The target is a nitroreductase family deazaflavin-dependent oxidoreductase from Amycolatopsis.

Target sequence: MIFLTTTGARTGKKHRVTLGALDIDGRLVVVASAMGSPKHPAWYHNLRHNPLVTVETEAETFEAEAVLPPDRDELFAAVVEREPGFADYQARTTRVLPVVELRRLDG

Starting antibody Fv, numbered sequentially along each chain: VH: QVQLQESGPGLVAPSQSLSITCTVSGFSLTSYDVNWVRQPPGKGLEWLGMIESRGKTSYNSALKSRLSISKDNSKSQVFLKMNSLHTDDTARYYCARADEFFMAYWGQGTTLTVSS VL: DIVLTQSPASLSASVGETVTITCRASGNVDESFAWYQQKQGKSPQLLVYSVDFLADGVPSRFSGSGSGTQYSLKINSLQPEDFGSYYCQHHERRTITFGGGTKLEIK

Here is the predicted structure of the unmutated complex.
């Protein structure tokens, strides 16, 4: 569970959301599922325009780059293995649910 | 079809303990979080706590010392236990499945009356 | 902790009217905001999630809006089946808070 802060694409305002996050082999991922809505959530649109995001965990706050990994399908399968409910969300929509990797900028 | 059904004792004396069972069907408890919410007669909704798909629990801070939530994934059951009951604990008790922290599916609730 | 104050506490309206119910947070909240409907004698039902996404099966006469500390649920062209109680909800990480509720009665 994290807070993700994105920058509004048109306004420049900060948007903070609570998301489920998964650690898959050292990679921090979030899924833009929006409960299987046909629309992407606003935070996904925001990070597509400005990939610099702030991540707050229970332990720390850090800056990250939000990336759309080329191995999205493998990551989504791993997400489903750990959290099977994401398969249900995918089944509710024709939208391919984006998987976003949050890469810490300080390495 | 997703369903949740609460089952409890109905009537309990003060100072005793409550145990309510939520039996679910149409989904796995390993895939979704389940919340407990109560509603005193004529009053609003009060969140009690939740158990995550992976077993982590969280509680309403005002009630935390008296609450325990657990589950048996293989039996599709979630359990609410509340100790040291007061008459103010009289309410309808609901379990609800959360999808991404939003309670999309609710049981019909079971009424608990705490009376001597 | 965030406190949610709903207003009005009760409201009488006629079929066909447009009504708005408000929920004010004691501090800025993120997009983790929802509305529930509870018809008399029934369990609550999710109406709106993530501020403005309609839950499955909810008629388009319902709409949610808001940001920061102010959130609203609007019901256009009120129908007889719409009376009952309405609750706002905010979640932050794993802590959930409901507003005090608004009872909507048909005049």
């Amino acid at each position: 569970m994290i807070f993700l802060t994105t920058t509004g694409a048109r306004t420049g305002k900060k948007h903070r959301v609570t998301l489920g996050a998964l650690d898959i082999d050292g990679r921090l991922v979030v899924v833009a599922s929006a409960m299987g809505s046909p629309k992407h959530p606003a935070w996904y649109h925001n990070l597509r325009h400005n990939p610099l995001v702030t991540v707050e965990t229970e332990a720390e706050t850090f800056e990250a780059e939000a990336v759309l990994p080329p191995d999205r399908d493998e990551l989504f399968a791993a997400v489903v293995e750990r959290e099977p409910g994401f398969a249900d969300y995918q089944a509710r929509t024709t939208r391919v649910l984006p998987v976003v990797e949050l890469r810490r900028l300080d390495g | 079809q997703v369903q949740l059904q609460e089952s409890g004792p109905g009537l309990v004396a003060p100072s005793q303990s409550l145990s309510i069972t939520c039996t679910v069907s149409g989904f796995s408890l390993t895939s979704y979080d389940v919340n407990w919410v109560r509603q005193p007669p004529g009053k609003g909704l009060e969140w009690l706590g939740m158990i995550e798909s992976r077993g982590k629990t969280s509680y309403n801070s005002a009630l935390k010392s008296r609450l325990s939530i657990s589950k048996d994934n293989s039996k599709s059951q979630v359990f609410l236990k509340m100790n040291s009951l007061h008459t103010d604990d009289t309410a309808r008790y609901y379990c609800a499945r959360a999808d991404e922290f939003f309670m999309a599916y609710w049981g019909q609730g079971t009424t608990l009356t705490v009376s001597s | 902790d965030i406190v949610l104050t709903q207003s009005p506490a009760s409201l009488s309206a006629s079929v066909g009217e447009t009504v708005t119910i408000t929920c004010r947070a004691s501090g800025n909240v993120d997009e983790s905001f929802a509305w529930y409907q509870q018809k008399q004698g029934k369990s609550p039902q999710l109406l709106v999630y993530s501020v403005d996404f309609l839950a499955d099966g909810v008629p388009s006469r319902f709409s949610g809006s808001g940001s920061g500390t102010q959130y609203s649920l609007k019901i256009n062209s009120l129908q007889p089946e719409d009376f009952g109680s309405y609750y706002c909800q905010h979640h932050e990480r794993r802590t959930i808070t409901f507003g005090g509720g608004t009872k909507l009665e048909i005049k």

Every structure and binding outcome here is a computed prediction, with nothing measured.

The first candidate was VH Glu100→Asp, in CDR-H3. The glutamate hydrogen-bonded to the target's Ser33, Tyr89 and Met35 backbone, and rested against Ala34. Predicted binding was far weaker, so the starting design remained the parent. The model found no reliable pose, perhaps because the shorter acid fitted poorly in this particular setting.

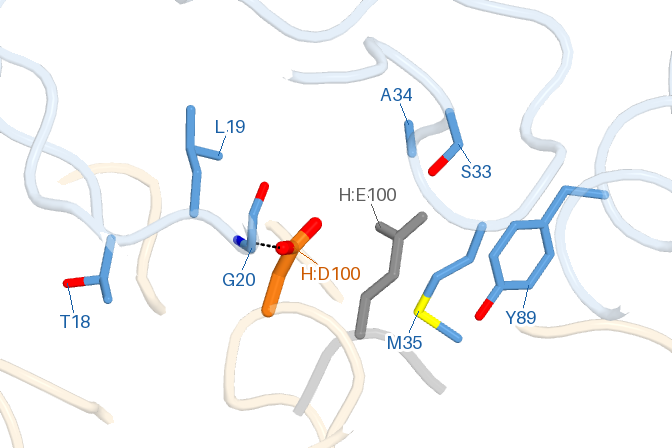
VH Glu100→Asp near the target's Ser33, Met35 and Tyr89, with the old side chain gray, the new one orange and target residues blue. In every panel, a dashed line is a polar contact in that particular model; a bond that most other predictions lack is treated as absent in the text.

Next came VH Tyr32→Phe + VH Phe101→Tyr + VL Glu92→Gly + VL Arg93→Glu. On the target, the old residues respectively hydrogen-bonded to Asp88, lay against Met1, Thr18 and Leu19, paired with Arg16, and bonded to the Met1 and Thr57 backbone. Predicted affinity decreased sharply. Those polar links vanished, and VH Tyr101 touched only Met1. The losses probably added up, though no swap can be singled out.

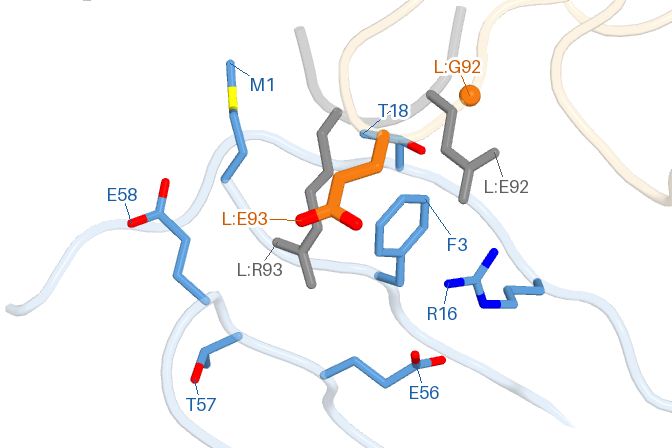
VL Arg93→Glu and VL Glu92→Gly beside the target's Phe3, Arg16 and Thr57.

Another candidate combined VH Arg97→Tyr + VL Glu31→Asp + VL Phe53→Tyr + VL Glu92→Asp. VH Arg97 sat near the target's like-charged Arg92, VL Glu31 bonded to His15 and the Arg16 backbone, VL Phe53 touched Ser37 and Lys39, and VL Glu92 paired with Arg16. By the model, it was much less likely to bind. With no dependable pose to inspect, the cause stayed unclear.

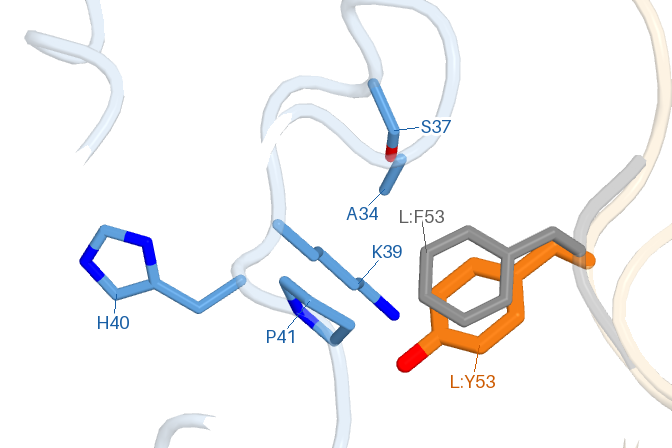
VL Phe53→Tyr, overlaid on the parent's pose, near the target's Ser37 and Lys39.

VL Phe53→Arg replaced the CDR-L2 ring lying against the target's Ser37 and Lys39. The swap was predicted to be deleterious. Arginine hydrogen-bonded to Ser37 and the backbone of Lys39 and His40, but elsewhere VL Asp30 lost contact with Val17 and VH Arg54 lost its salt bridge to Glu83. The new bonds apparently did not repay those losses and the missing ring.

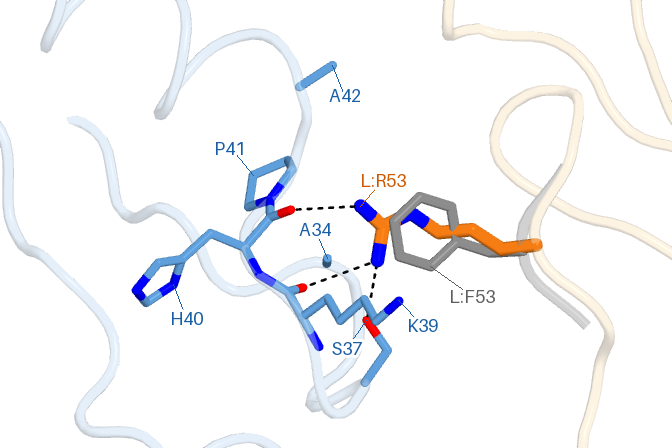
VL Phe53→Arg alongside the target's Ser37, Lys39 and His40.

VL Arg93→His changed a CDR-L3 residue that touched the target's Phe3 and Glu58 and bonded to the backbone of Met1 and Thr57. Predicted affinity decreased. Histidine kept only the Phe3 contact, suggesting that arginine's long reach mattered.

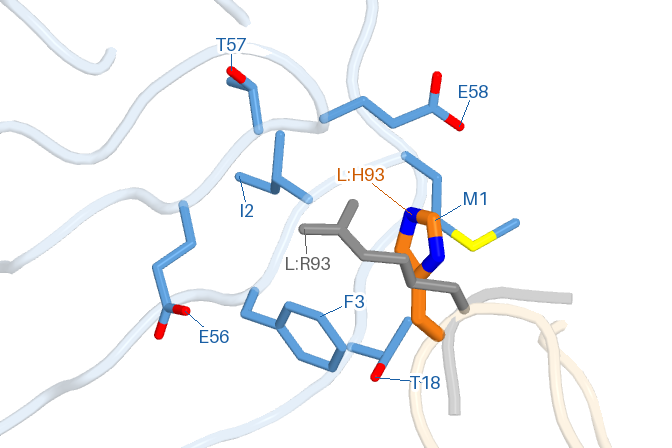
VL Arg93→His among the target's Met1, Phe3, Thr57 and Glu58.

Then came VH Ser53→Thr + VH Lys56→Arg + VL Glu92→Tyr + VL Arg94→Tyr. The serine hydrogen-bonded to the target's Glu83, the glutamate paired with Arg16, and both basic residues paired with Glu58. Predicted binding was stronger, and this became the parent.

VH Thr53 only grazed Glu83, while VH Arg56 kept the salt bridge. VL Tyr92 rested on Phe3, and VL Tyr94 lay against Met1 and Glu58, hydrogen-bonding to the latter. Covering nonpolar surface may have been worth more than exposed charge pairs, but the credit belongs to the set.

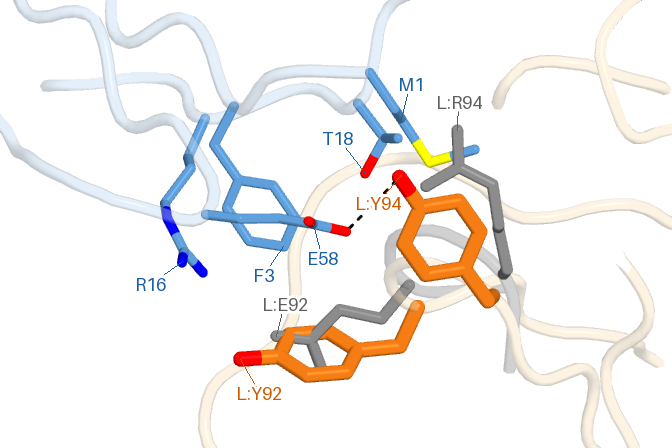
VL Glu92→Tyr and VL Arg94→Tyr near the target's Met1, Phe3, Arg16 and Glu58.

In CDR-H3, VH Phe101→Leu replaced the ring that met the target's Met1, Thr18 and Leu19. Predicted affinity increased, and leucine was carried forward. It touched only Thr18, so extra contact did not explain the gain. A smaller, flexible hydrophobe may simply have fitted more easily.

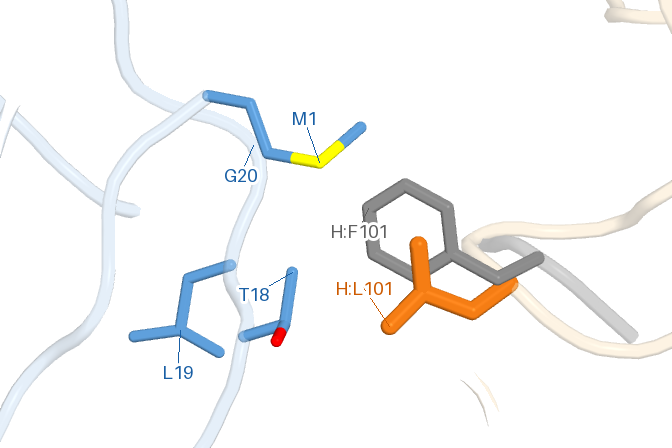
VH Phe101→Leu beside the target's Met1, Thr18 and Leu19.

The next candidate carried VH Arg56→Tyr + VH Glu100→Leu + VH Leu101→Ile + VL Tyr94→His. VH Arg56 and VL Tyr94 both engaged the target's Glu58, VH Glu100 bonded to Ser33 and the Ala34 and Met35 backbone, and VH Leu101 touched Thr18. The set was expected to hurt badly, and no credible pose emerged. Leucine's side chain cannot accept hydrogen bonds, which made VH position 100 a plausible but unproven culprit.

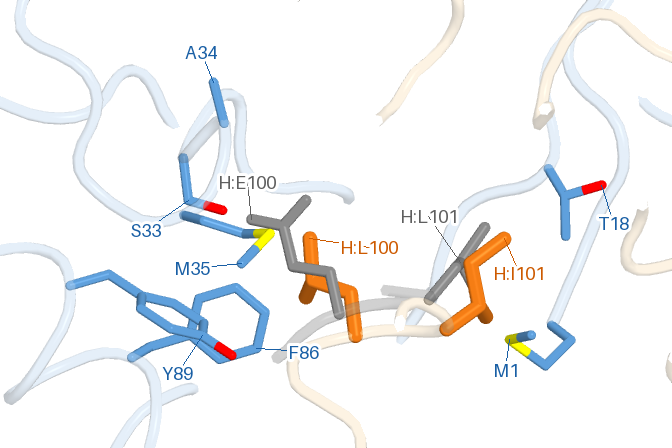
VH Glu100→Leu and VH Leu101→Ile near the target's Thr18, Ser33, Met35 and Tyr89.

VH Ser31→His + VH Thr53→Asp + VL Tyr49→Pro + VL Arg93→Tyr followed. In the parent, these positions respectively touched the target's Pro84, hydrogen-bonded to Glu83, bonded to the Ala34 backbone, and paired with Glu56. Predicted binding was much weaker. VH Asp53 put a negative charge beside Glu83, VL Pro49 lost the Ala34 bond, and VL Tyr93 traded the salt bridge for contacts with Glu58. VH Tyr32 also let go of Asp88 and Tyr89. Any of these could have contributed.

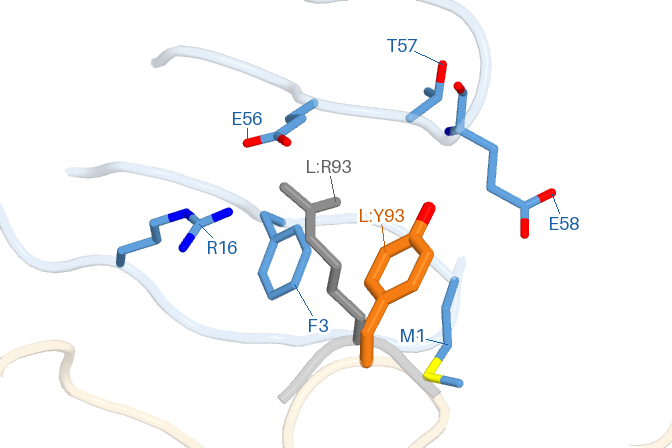
VL Arg93→Tyr near the target's Phe3, Glu56 and Glu58.

VH Leu101→Tyr put a ring where leucine touched the target's Thr18. This candidate was less likely to bind, by the model. Tyrosine met Met1 instead, and neighboring VH Glu100 lost its bond to the Ala34 backbone. As with phenylalanine, an aromatic seemed to suit the spot less well than leucine.

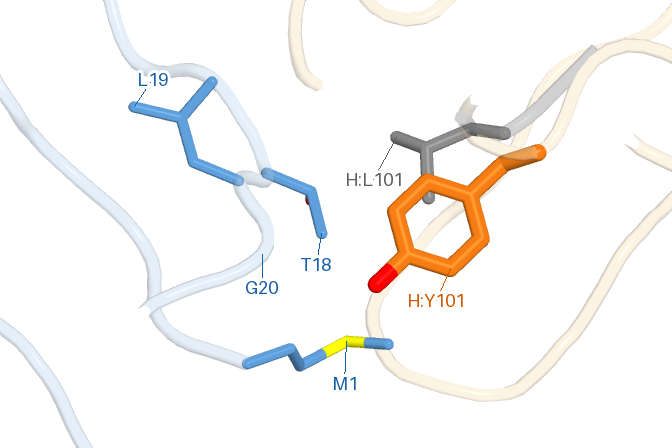
VH Leu101→Tyr near the target's Met1, Thr18 and Leu19.

VL Tyr92→His altered a residue that, in the current parent, only brushed the target's Arg16. The swap was predicted to be neutral, and tyrosine stayed. Histidine made the same faint contact, suggesting that little depended on which ring sat there.

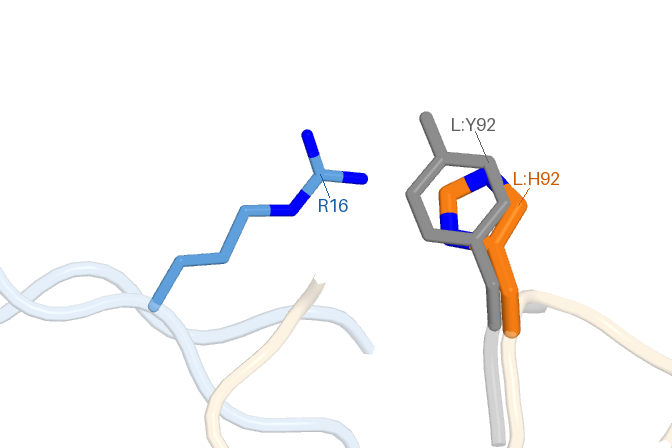
VL Tyr92→His beside the target's Arg16.

In CDR-L1, VL Ser32→His enlarged a residue hydrogen-bonded to the backbone of the target's Thr18. Predicted affinity went down. Histidine kept the bond and pressed against Thr18, but VH Leu101 shifted from Thr18 to Met1 and VH Glu100 lost its Ala34 bond. The added bulk probably crowded CDR-H3.

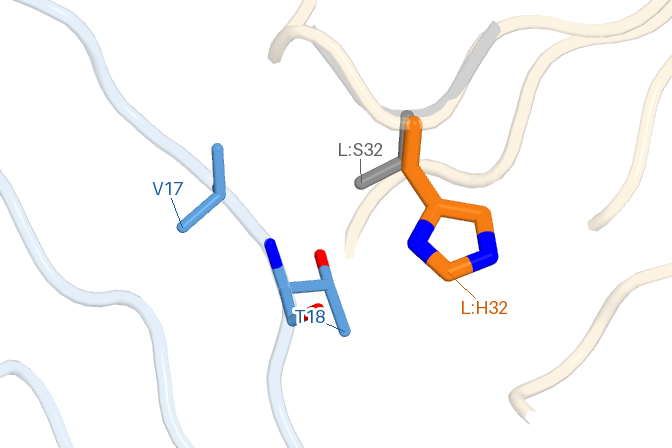
VL Ser32→His next to the target's Val17 and Thr18.

VH Arg56→Lys restored the original CDR-H2 residue where arginine paired with the target's Glu58. Predicted binding was essentially unchanged, so arginine remained. Lysine formed the same salt bridge, implying that either positive side chain would serve.

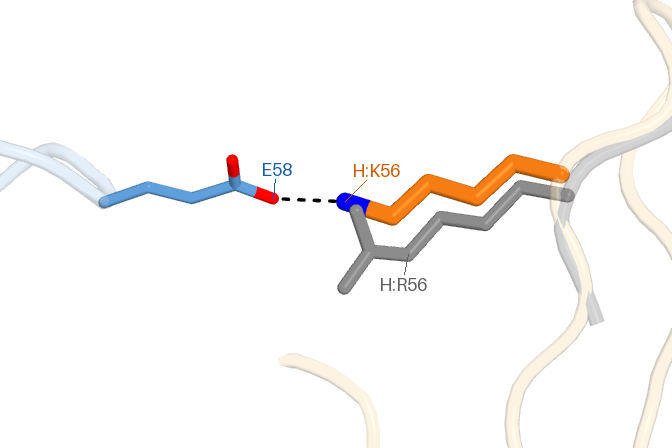
VH Arg56→Lys facing the target's Glu58.

VH Glu100→Asp was then tried in the current parent, where glutamate bonded to the target's Ser33, Tyr89 and the backbone of Ala34 and Met35. The swap was predicted to be beneficial, and this candidate became the parent.

Aspartate preserved those bonds, while VH Leu101 gained contact with Met1 and Leu19. The same swap had been strongly disfavored in the starting design, so its effect depended on the other residues. Perhaps the shorter acid fitted only once the adjacent phenylalanine had become leucine, although the other inherited swaps could also have mattered.

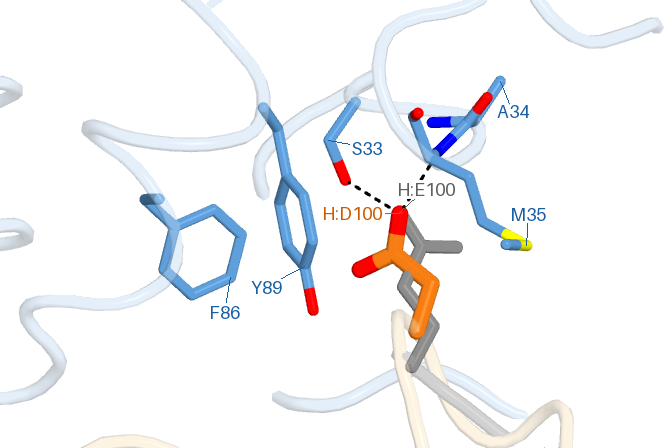
VH Glu100→Asp among the target's Ser33, Ala34, Met35 and Tyr89.

VH Ser31→Pro changed a CDR-H1 residue resting on the target's Pro84. Predicted affinity dropped steeply, and the model could not place the antibody with confidence. Proline restricts the backbone and removes its amide hydrogen, which may have distorted the loop.

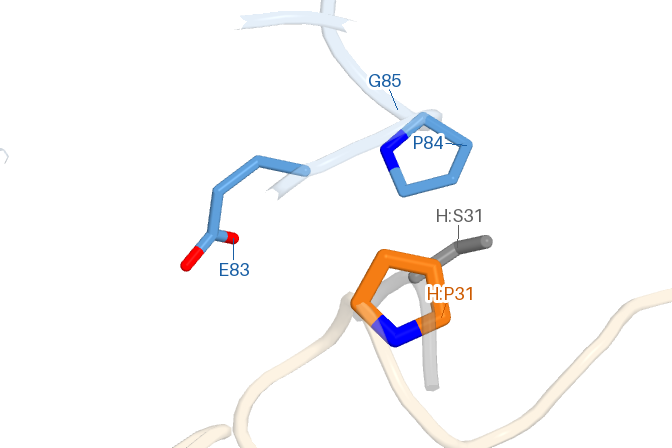
VH Ser31→Pro near the target's Glu83, Pro84 and Gly85.

The best design overall carried VH Ser53→Thr + VH Lys56→Arg + VH Glu100→Asp + VH Phe101→Leu + VL Glu92→Tyr + VL Arg94→Tyr. Its predicted binding was far stronger than the starting design's, and its interface was modelled confidently.

Its sequence: VH: QVQLQESGPGLVAPSQSLSITCTVSGFSLTSYDVNWVRQPPGKGLEWLGMIETRGRTSYNSALKSRLSISKDNSKSQVFLKMNSLHTDDTARYYCARADDLFMAYWGQGTTLTVSS VL: DIVLTQSPASLSASVGETVTITCRASGNVDESFAWYQQKQGKSPQLLVYSVDFLADGVPSRFSGSGSGTQYSLKINSLQPEDFGSYYCQHHYRYTITFGGGTKLEIK

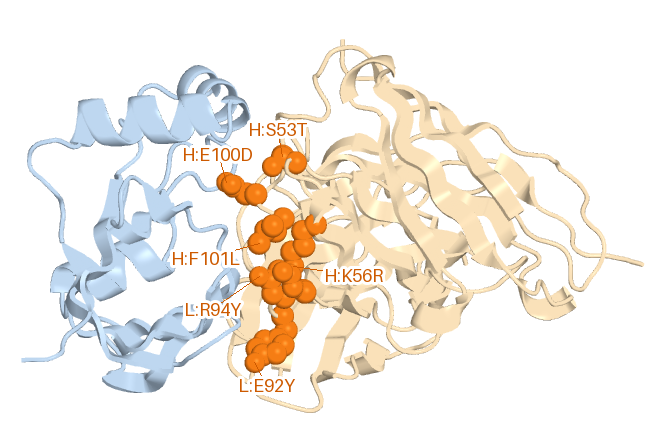
The whole final complex, with the target pale blue, the binder pale orange and side chains that differ from the start as orange spheres.

For this target, the predictions favor an acid at VH 100, bonding to the target's Ser33 to Met35 loop, next to leucine at VH 101 against Met1, Thr18 and Leu19. Aspartate was preferred only in the later design that included that leucine. Nearby, VH Tyr32 bonded to the target's Asp88, VH Asp99 paired with Arg92, and VL Tyr49 met Ala34 and Met35, though none was tested alone.

Around the target's Glu56 and Glu58, the model favors long, positive VL Arg93 and accepts arginine or lysine at VH 56. Tyrosines at VL 92 and 94 covered Phe3 and Met1 and were favored as part of a set, with histidine equally acceptable at 92. Small VL Ser32 suits the Thr18 backbone, and VL Phe53 suits the Ser37 to Lys39 loop.

The predictions argue against proline at VH 31, aromatics at VH 101, histidine at VL 32 or 93, and arginine at VL 53. With less certainty, they also discourage an acid facing the target's Glu83 and a purely hydrophobic side chain at VH 100.